Q: The target is a serine/threonine protein kinase from Marseillevirus.

Target sequence: MNGKFGRTFGFFFHINMSKVSPLCAEAVFPEFEFEKELQHLPGHSCVTRGKFGKTSVIVKSGSDETDSYDESIAYSIIMSHPHENLLEPLGMGSNGKWFHIALPDMGMDLLEFIWYNRSYTASAKGCRDIFSKIVKGLHHLHKLGMVHTDIKPENVFVDLQGNVKIGDFGSAHFLEEGVVHADYEVTTLWYRPLDIILQRGRPFTEALDIWSLGCLLACMWLGEPLFQQNTEPGMVKAITGKLGGLSEYEKEELLPSKYSAFCRKDRRPTLTLGDEGGFWTCLCSNMLYYTEADRPTTSDLLEILGQ

Starting minibinder: MDKLEELRILIKELKKKLKALEERLAEARARGGEGAEEAERLKEQISELKIKAFEAHFEVATRPKEN

Predicted complex (target, then binder):
Amino acid sequence: MNGKFGRTFGFFFHINMSKVSPLCAEAVFPEFEFEKELQHLPGHSCVTRGKFGKTSVIVKSGSDETDSYDESIAYSIIMSHPHENLLEPLGMGSNGKWFHIALPDMGMDLLEFIWYNRSYTASAKGCRDIFSKIVKGLHHLHKLGMVHTDIKPENVFVDLQGNVKIGDFGSAHFLEEGVVHADYEVTTLWYRPLDIILQRGRPFTEALDIWSLGCLLACMWLGEPLFQQNTEPGMVKAITGKLGGLSEYEKEELLPSKYSAFCRKDRRPTLTLGDEGGFWTCLCSNMLYYTEADRPTTSDLLEILGQ
Amino acid sequence: MDKLEELRILIKELKKKLKALEERLAEARARGGEGAEEAERLKEQISELKIKAFEAHFEVATRPKEN
């Protein structure tokens, strides 16, 4: 999208001041025809659905105290270097301390798609179709120097034409800024790498996204998240129970940890996705190595997938 | 592409300044009540720089490709 959208306008006071004057998407996008408010945290953020002409759009709005600033910066970089498998904004703007991002309404995320289309996602053909597109998008993002840090099915979007796009860049970081800050969490718990859990505050690389992507791949085949614990100690037990105990090298890298007692011992890997021939099980297992150095890169994944 | 170079330089300077201010904000918050006034001042400075950084990034992203 070119600079026709997202210009900073001054404040426009043609809205109900008692509601959400600074968050109104129409103040920044005059072509926006509001239809519905999907989410509202007063004083912090808002998500609205509407239209630019005939195109259905989602506008995300948030203060500079939310992740909306970081998301707008990530999208500006993506707009400069677009890729078909990364969600691209239709426009962006600010008014005062508020940031507004207009996005295509994709209609469905991948978690919903898996729920309604399991026979497709849990097949060699369907999995290759969707997963290759995700890897291509992530590869492009990593080449731009960004780590997504929140890869999960809910942040991958699928439309009726079969387009697949990674979105939700509010947690994205440049590679040199991999330190986990004490005042927010990196990665949704079910998709959080074991090395991050064991060594909280650990610097990370793009290999963080590879672990999360492995969990996403498993979800496509299993029809549900691979690891669904509600605490970090529970995740440690579940991960080491399914993927095996730490090797001596992995212990040297990742222990001691405040969670050492929860690491299962003397366990062999038992993960299977149920795929005939085991190709996808093997690929997934390689993405879930406990140490970052052992995980494939997106370049490696594309090569393995014949891309 | 003189303007594009100016924008890149500005973005780099703003990123550096924002990082420094956010570190100072974290330090002020760690001091609790003693740091509260400084924390509020730093928040306003950070907000102003975020708007400038966004505008610079967006201008780079939306420039017509000339070469």
């Amino acid at each position: 999208m070119n600079g026709k959208f997202g210009r900073t306008f001054g404040f426009f006071f043609h809205i109900n001041m008692s509601k959400v004057s600074p968050l109104c998407a129409e103040a920044v996008f005059p072509e926006f025809e509001f239809e519905k408010e999907l989410q509202h945290l007063p004083g912090h953020s808002c998500v609205t659905r509407g239209k630019f002409g005939k195109t259905s759009v989602i506008v995300k709005s948030g203060s500079d105290e939310t992740d909306s600033y970081d998301e707008s910066i990530a999208y500006s970089i993506i707009m400069s270097h677009p890729h078909e498998n990364l969600l691209e904004p239709l426009g962006m703007g600010s008014n005062g301390k508020w940031f507004h991002i207009a996005l295509p309404d994709m209609g469905m995320d991948l978690l919903e798609f898996i729920w309604y289309n399991r026979s497709y996602t849990a097949s060699a053909k369907g999995c290759r179709d969707i997963f290759s597109k995700i890897v291509k998008g992530l590869h492009h993002l990593h080449k731009l120097g960004m780590v997504h840090t929140d890869i999960k099915p809910e942040n991958v979007f699928v439309d009726l034409q079969g387009n697949v796009k990674i979105g939700d860049f509010g947690s994205a970081h440049f590679l040199e800024e991999g330190v986990v800050h004490a005042d927010y969490e990196v990665t949704t718990l079910w998709y959080r790498p074991l090395d991050i859990i064991l060594q909280r505050g650990r610097p990370f690389t793009e290999a963080l996204d590879i672990w999360s992507l492995g969990c996403l791949l498993a979800c496509m085949w299993l029809g549900e998240p691979l690891f669904q614990q509600n605490t970090e100690p529970g995740m440690v037990k579940a991960i080491t129970g399914k993927l095996g105990g730490l090797s001596e090298y992995e212990k040297e890298e990742l222990l001691p940890s405040k969670y050492s007692a929860f690491c299962r011992k003397d366990r062999r890997p038992t993960l299977t996705l149920g795929d005939e021939g085991g190709f996808w099980t093997c690929l997934c297992s390689n993405m879930l190595y406990y140490t970052e150095a052992d995980r494939p890169t997106t370049s490696d994944l594309l090569e393995i997938l014949g891309q | 592409m003189d303007k594009l170079e100016e924008l890149r330089i500005l973005i780099k300077e703003l990123k550096k300044k924002l990082k420094a201010l956010e570190e100072r904000l974290a330090e002020a918050r760690a001091r609790g009540g003693e740091g509260a006034e400084e924390a509020e001042r730093l928040k306003e400075q950070i907000s102003e720089l975020k708007i400038k950084a966004f505008e610079a990034h967006f201008e780079v992203a939306t420039r017509p490709k000339e070469n």

A: All structures and outcomes here are computed predictions, and none has been measured.

Q: What does Ala53→Leu do, in the binder's second helix?

A: It is predicted to be damaging. Alanine rests against the target's Tyr69, whereas leucine only grazes that ring and the target's Ile73. The larger side chain may fit poorly here, so the starting sequence remains the working design.

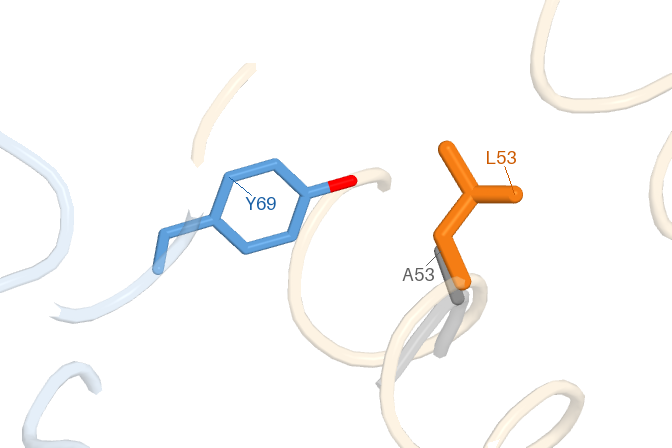
Ala53→Leu beside target Tyr69, with the old side chain gray, the new one orange and target residues blue. Only one of the repeated predictions is pictured each time, with dashes for its possible hydrogen bonds; a bond that most other predictions lack is treated as absent in the text.

Q: And Ala61→Glu, farther along that helix?

A: The mutation is predicted to be damaging and is dropped. Alanine sits against the target's Ser76, but with glutamate the binder cannot be placed reliably. A longer, charged side chain may be hard to accommodate where a methyl group meets the target's helix.

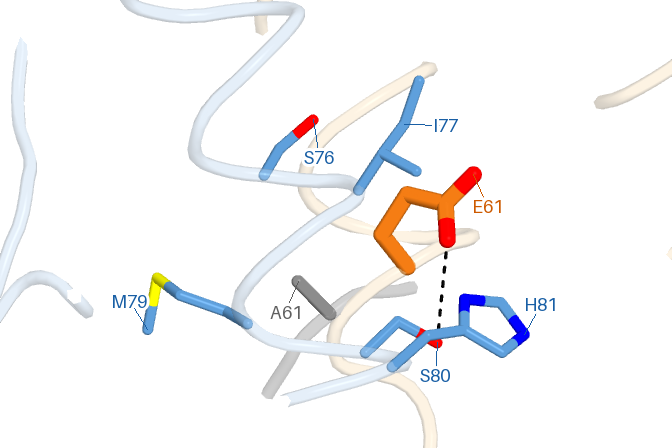
Ala61→Glu with target Ser76, Ile77, Met79, Ser80 and His81.

Q: How about Leu42→Ile together with Val60→Ala, both in the second helix?

A: The pair is predicted to be tolerated, with no real gain, so the working design stays as it is. Binder position 42 has no consistent target contact with either side chain, and position 60 just brushes the target's Ser80 before and after. Both seem peripheral to the interface.

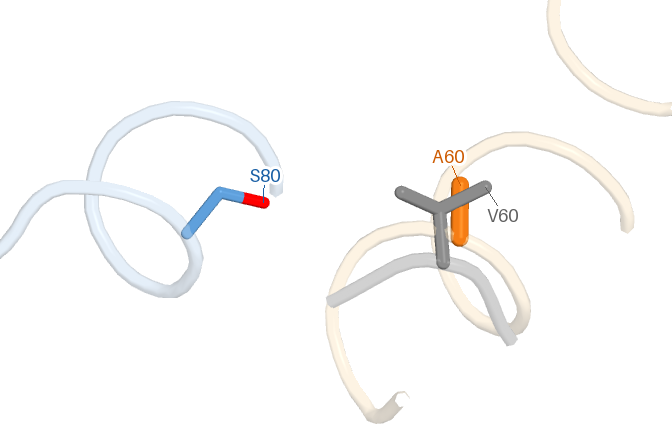
Val60→Ala next to target Ser80.

Q: What happens with Lys50→Trp, in the same helix?

A: This is predicted to be severely damaging. The lysine hydrogen-bonds to the backbone of the target's Asp64 and lies against its Tyr69. With tryptophan, no dependable binding arrangement emerges. A rigid, bulky ring probably cannot imitate a flexible chain tipped with an amino group, and lysine stays.

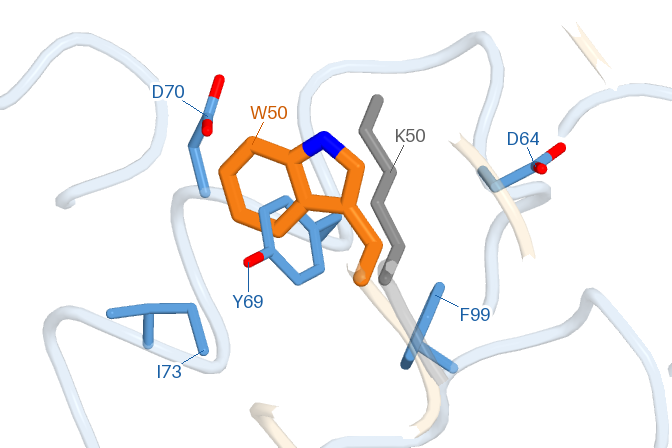
Lys50→Trp, laid onto the earlier design's pose, with target Asp64, Tyr69, Asp70, Ile73 and Phe99.

Q: What comes of Ile51→Leu with His57→Phe, also in the second helix?

A: Together they are predicted to be advantageous, and both enter the working design. Binder position 51 trades contact with the target's Gly96 for its Phe99. Position 57 still meets the target's Ile73, now with a nonpolar ring that plausibly suits it better.

The binder also shifts. In its first helix, Lys3 reaches target Ser80, and Leu4 reaches target Ile77 and Leu144. Salt bridges from binder Lys15 to target Glu177 and binder Lys43 to target Glu65 disappear, as does contact between binder Phe58 and target Met79. Better hydrophobic packing may outweigh those losses, but neither mutation can be credited separately.

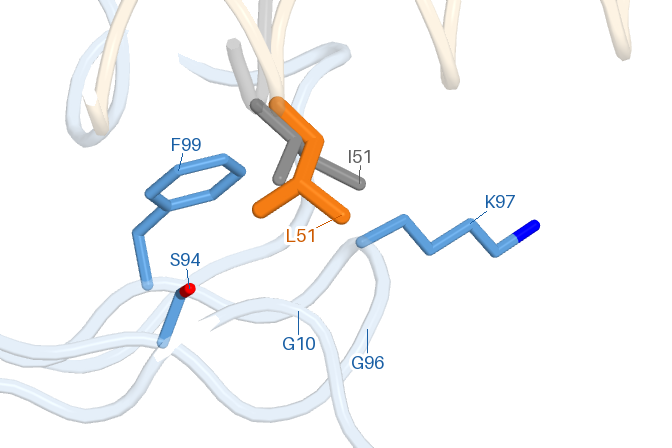
Ile51→Leu with target Ser94, Gly96, Lys97 and Phe99.

Q: What about Lys50→Leu plus Glu59→Asn, along that same helix?

A: The combination is predicted to be highly damaging, leaving the binder's placement uncertain, and is discarded. In the working design, Lys50 lies against target Asp64 and Tyr69, hydrogen-bonding to the backbone of the former and, through its own backbone, to the latter. Binder Glu59 has no lasting target contact. Suspicion falls on leucine, whose side chain cannot hydrogen-bond, though this step does not isolate it.

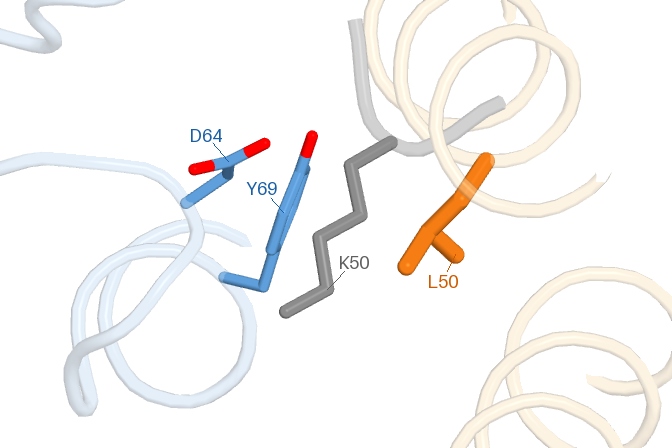
Lys50→Leu beside target Asp64 and Tyr69.

Q: And Lys50→Glu alone?

A: Reversing the charge is predicted to be severely damaging, so lysine is retained. Its contacts with target Asp64 and Tyr69 give way to a complex that cannot be modelled with confidence. Glutamate cannot donate the hydrogen bond, and its charge may be unwelcome beside an aspartate.

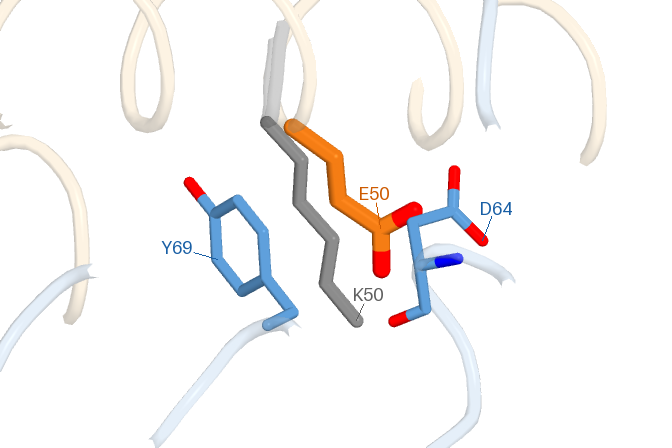
Lys50→Glu, superimposed on the earlier design's pose, with target Asp64 and Tyr69.

Q: How does the neighbouring Leu51→Arg fare?

A: It is predicted to be tolerated, but offers no improvement and is not kept. Leucine presses on the target's Phe99, while arginine only skims that residue and the target's Ser94 and Gly96. That suggests the packing at this position is dispensable.

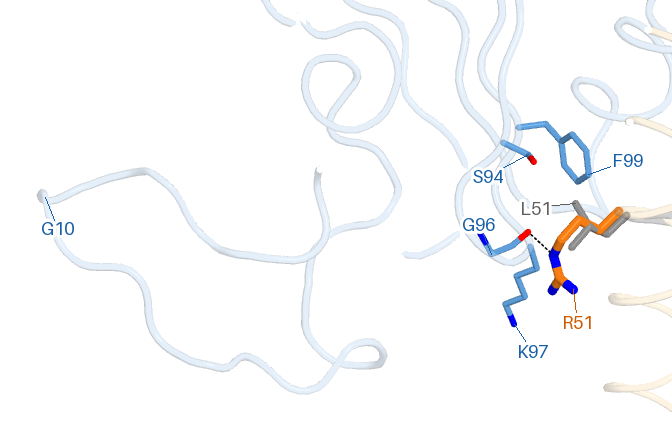
Leu51→Arg with target Ser94, Gly96, Lys97 and Phe99.

Q: What if Leu7→Tyr in the first helix accompanies Phe54→Met in the second?

A: That pairing is predicted to be very damaging, and neither mutation is adopted. Tyrosine keeps leucine's contact with target Ile77, packs against and hydrogen-bonds to target Ser80, and bonds to the backbone of target Ser76. Methionine keeps phenylalanine's contacts with target Ser72, Gly93 and Phe99 but loses Met92.

Binder Glu44 gains a salt bridge to target Lys97. However, binder Leu4 leaves target Ile77, binder Ile11 leaves target Ile73, and binder Arg8 loses its hydrogen bond to the backbone of target Leu144. The new polar contacts apparently cannot repay the disturbed packing, and either mutation could be responsible.

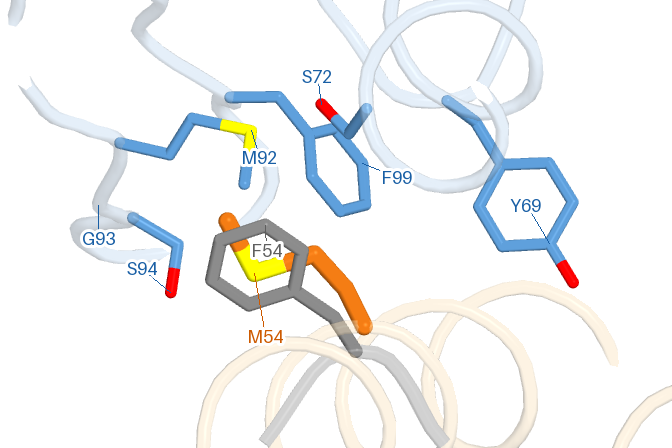
Phe54→Met among target Tyr69, Ser72, Met92, Gly93, Ser94 and Phe99.

Q: What does Lys50→Ser do?

A: Serine is predicted to be severely damaging and is rejected. Where lysine engages target Asp64 and Tyr69, this variant has no trustworthy placement. Serine can donate a hydrogen bond, but it is short and uncharged. Taken with the other replacements, this suggests the site needs lysine's combination of reach, flexibility and positive charge.

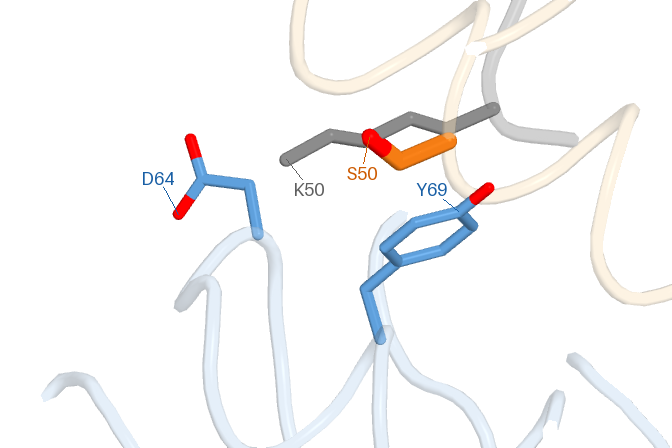
Lys50→Ser near target Asp64 and Tyr69.

Q: And Ala61→Asp with Lys65→Arg, in the binder's terminal loop?

A: The two are predicted to be strongly damaging, and the working design is unchanged. Alanine touches target Ser76, while binder Lys65 has no stable partner on the target. After the mutations, the binder's position is unresolved. Aspartate is the likelier culprit, given the glutamate result at the same position, but arginine is not ruled out.

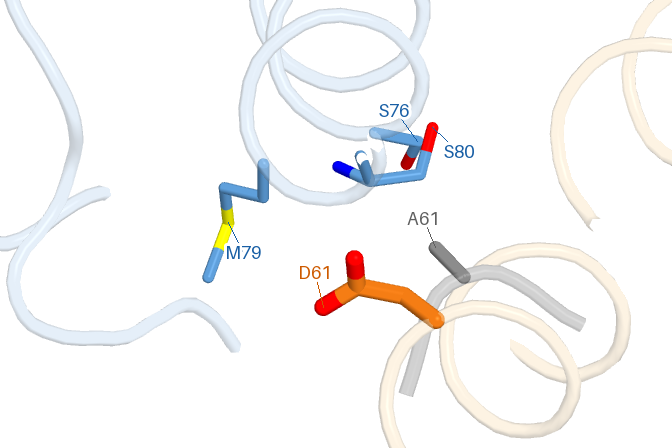
Ala61→Asp with target Ser76, Met79 and Ser80.

Q: What is the effect of Ser47→His, in the second helix?

A: Histidine is predicted to be advantageous and joins the working design. Serine hydrogen-bonds to target Asp64 and touches target Lys97. Histidine preserves both interactions, packs against target Asp64 and Phe99, and adds a hydrogen bond to the backbone of target Gly96. Its polar ring seems well suited to bridging these target loops, even though binder Arg8 loses its bond to the backbone of target Leu144.

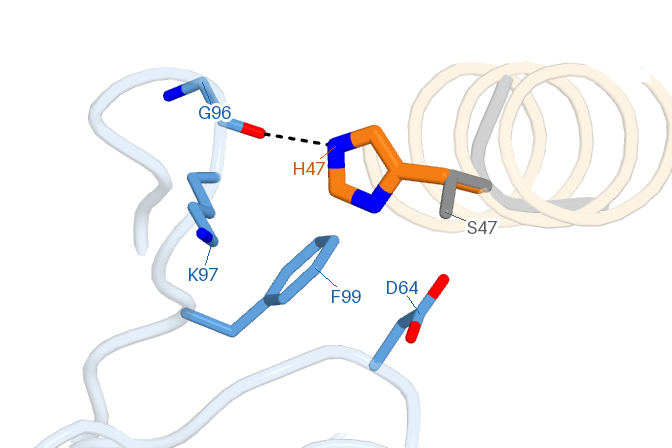
Ser47→His with target Asp64, Gly96, Lys97 and Phe99.

Q: How do Leu4→Ile and Arg8→Asn fare in the first helix?

A: Jointly they are predicted to be severely damaging, and both are set aside. Leucine contacts target Ile77 and Leu144, while isoleucine keeps Leu144 but swaps Ile77 for His81. Arginine, which in the working design hydrogen-bonds to the backbone of target Leu175, gives way to an asparagine that only grazes target Ile77. Binder His47 also loses contact with target Phe99. Altered branching, shorter reach or both may unsettle the fit.

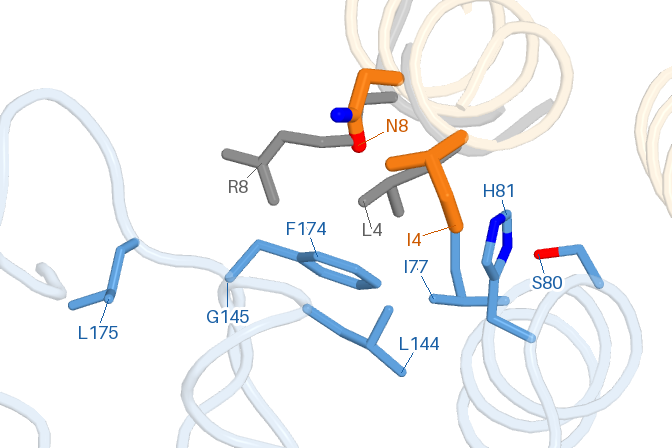
Leu4→Ile and Arg8→Asn with target Ile77, His81, Leu144 and Leu175.

Q: What about Ala53→Thr?

A: The prediction is that it is damaging, so alanine remains. Alanine now makes only light contact with target Tyr69, whereas threonine hydrogen-bonds to it. Binder Leu14 also reaches that tyrosine, and binder Arg8 regains the backbone of target Leu144, while binder Leu51 loses target Phe99. These contacts do not readily explain the decline. As with leucine, a larger side chain may simply fit less well.

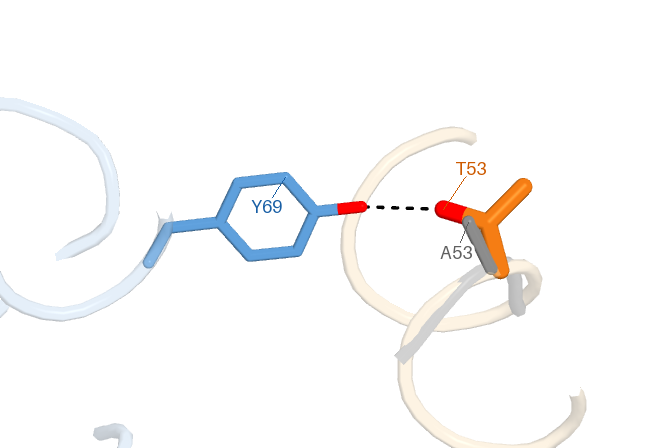
Ala53→Thr beside target Tyr69.

Q: And Phe58→Leu, in the second helix?

A: This mutation is predicted to be advantageous and is carried into the working design. Phenylalanine at this stage touches target Met79 and Met92, while leucine retains only Met92. A smaller hydrophobic group might settle more comfortably, but the contacts alone do not account for the gain.

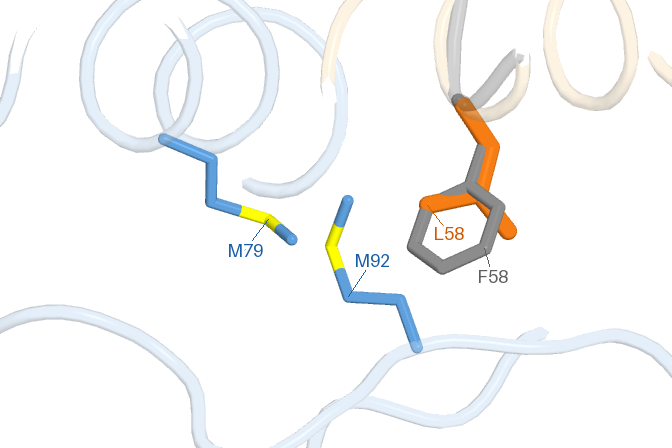
Phe58→Leu with target Met79 and Met92.

Q: What follows from Lys15→Val in the first helix, combined with Lys50→Leu?

A: The pair is predicted to be severely damaging and is not retained. Binder Lys15 forms a salt bridge with target Glu176, and binder Lys50 engages target Asp64 and Tyr69. With both amino groups gone, no convincing complex is predicted. Losing Lys50 could be enough, so the importance of Lys15 remains open.

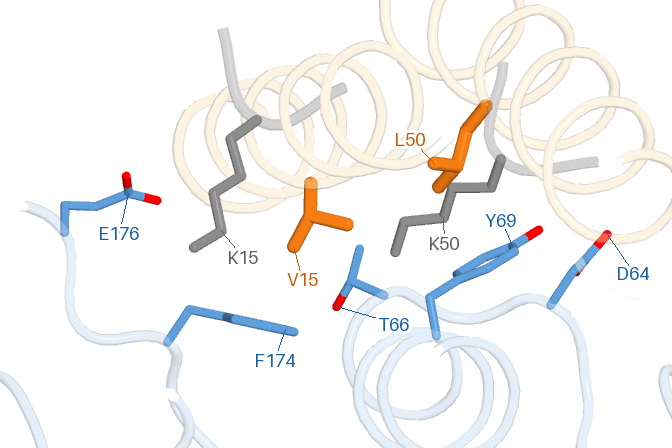
Lys50→Leu and Lys15→Val with target Asp64, Tyr69, Phe174 and Glu176.

Q: Which design is best overall?

A: The one carrying Ser47→His, Ile51→Leu, His57→Phe and Phe58→Leu. It is predicted to be far better than the starting design, and its interface is modelled with confidence.

Final sequence: MDKLEELRILIKELKKKLKALEERLAEARARGGEGAEEAERLKEQIHELKLKAFEAFLEVATRPKEN

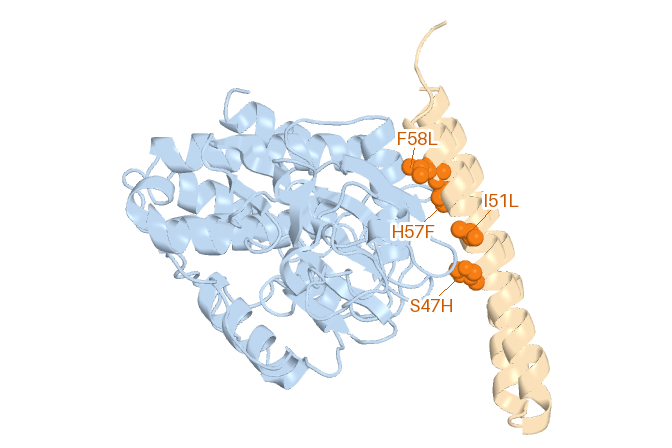
The final complex, with the target pale blue, the binder pale orange and side chains that differ from the start as orange spheres.

Q: What does this target want from a binder?

A: The predictions favor a largely hydrophobic face with well-placed polar anchors. On the binder's second helix, they favor lysine at 50 against target Asp64 and Tyr69, and histidine at 47 spanning target Asp64, Gly96, Lys97 and Phe99. Nonpolar side chains accompany these: binder Phe54 against target Ser72, Met92, Gly93, Ser94 and Phe99, binder Phe57 against target Ile73, and binder Leu58 against target Met92. Position 51 accepts leucine or arginine.

On the first helix, binder Leu4, Leu7 and Ile11 cover target Ile77 and nearby nonpolar residues. Binder Lys3 rests on target Ser80, and binder Lys15 pairs with target Glu176. None of these is probed by a lone mutation, so their individual preferences are less certain.

The predictions argue against replacing binder Lys50, enlarging Ala53 or putting an acid in place of Ala61. They also disfavor adding hydrogen bonds at the expense of existing packing.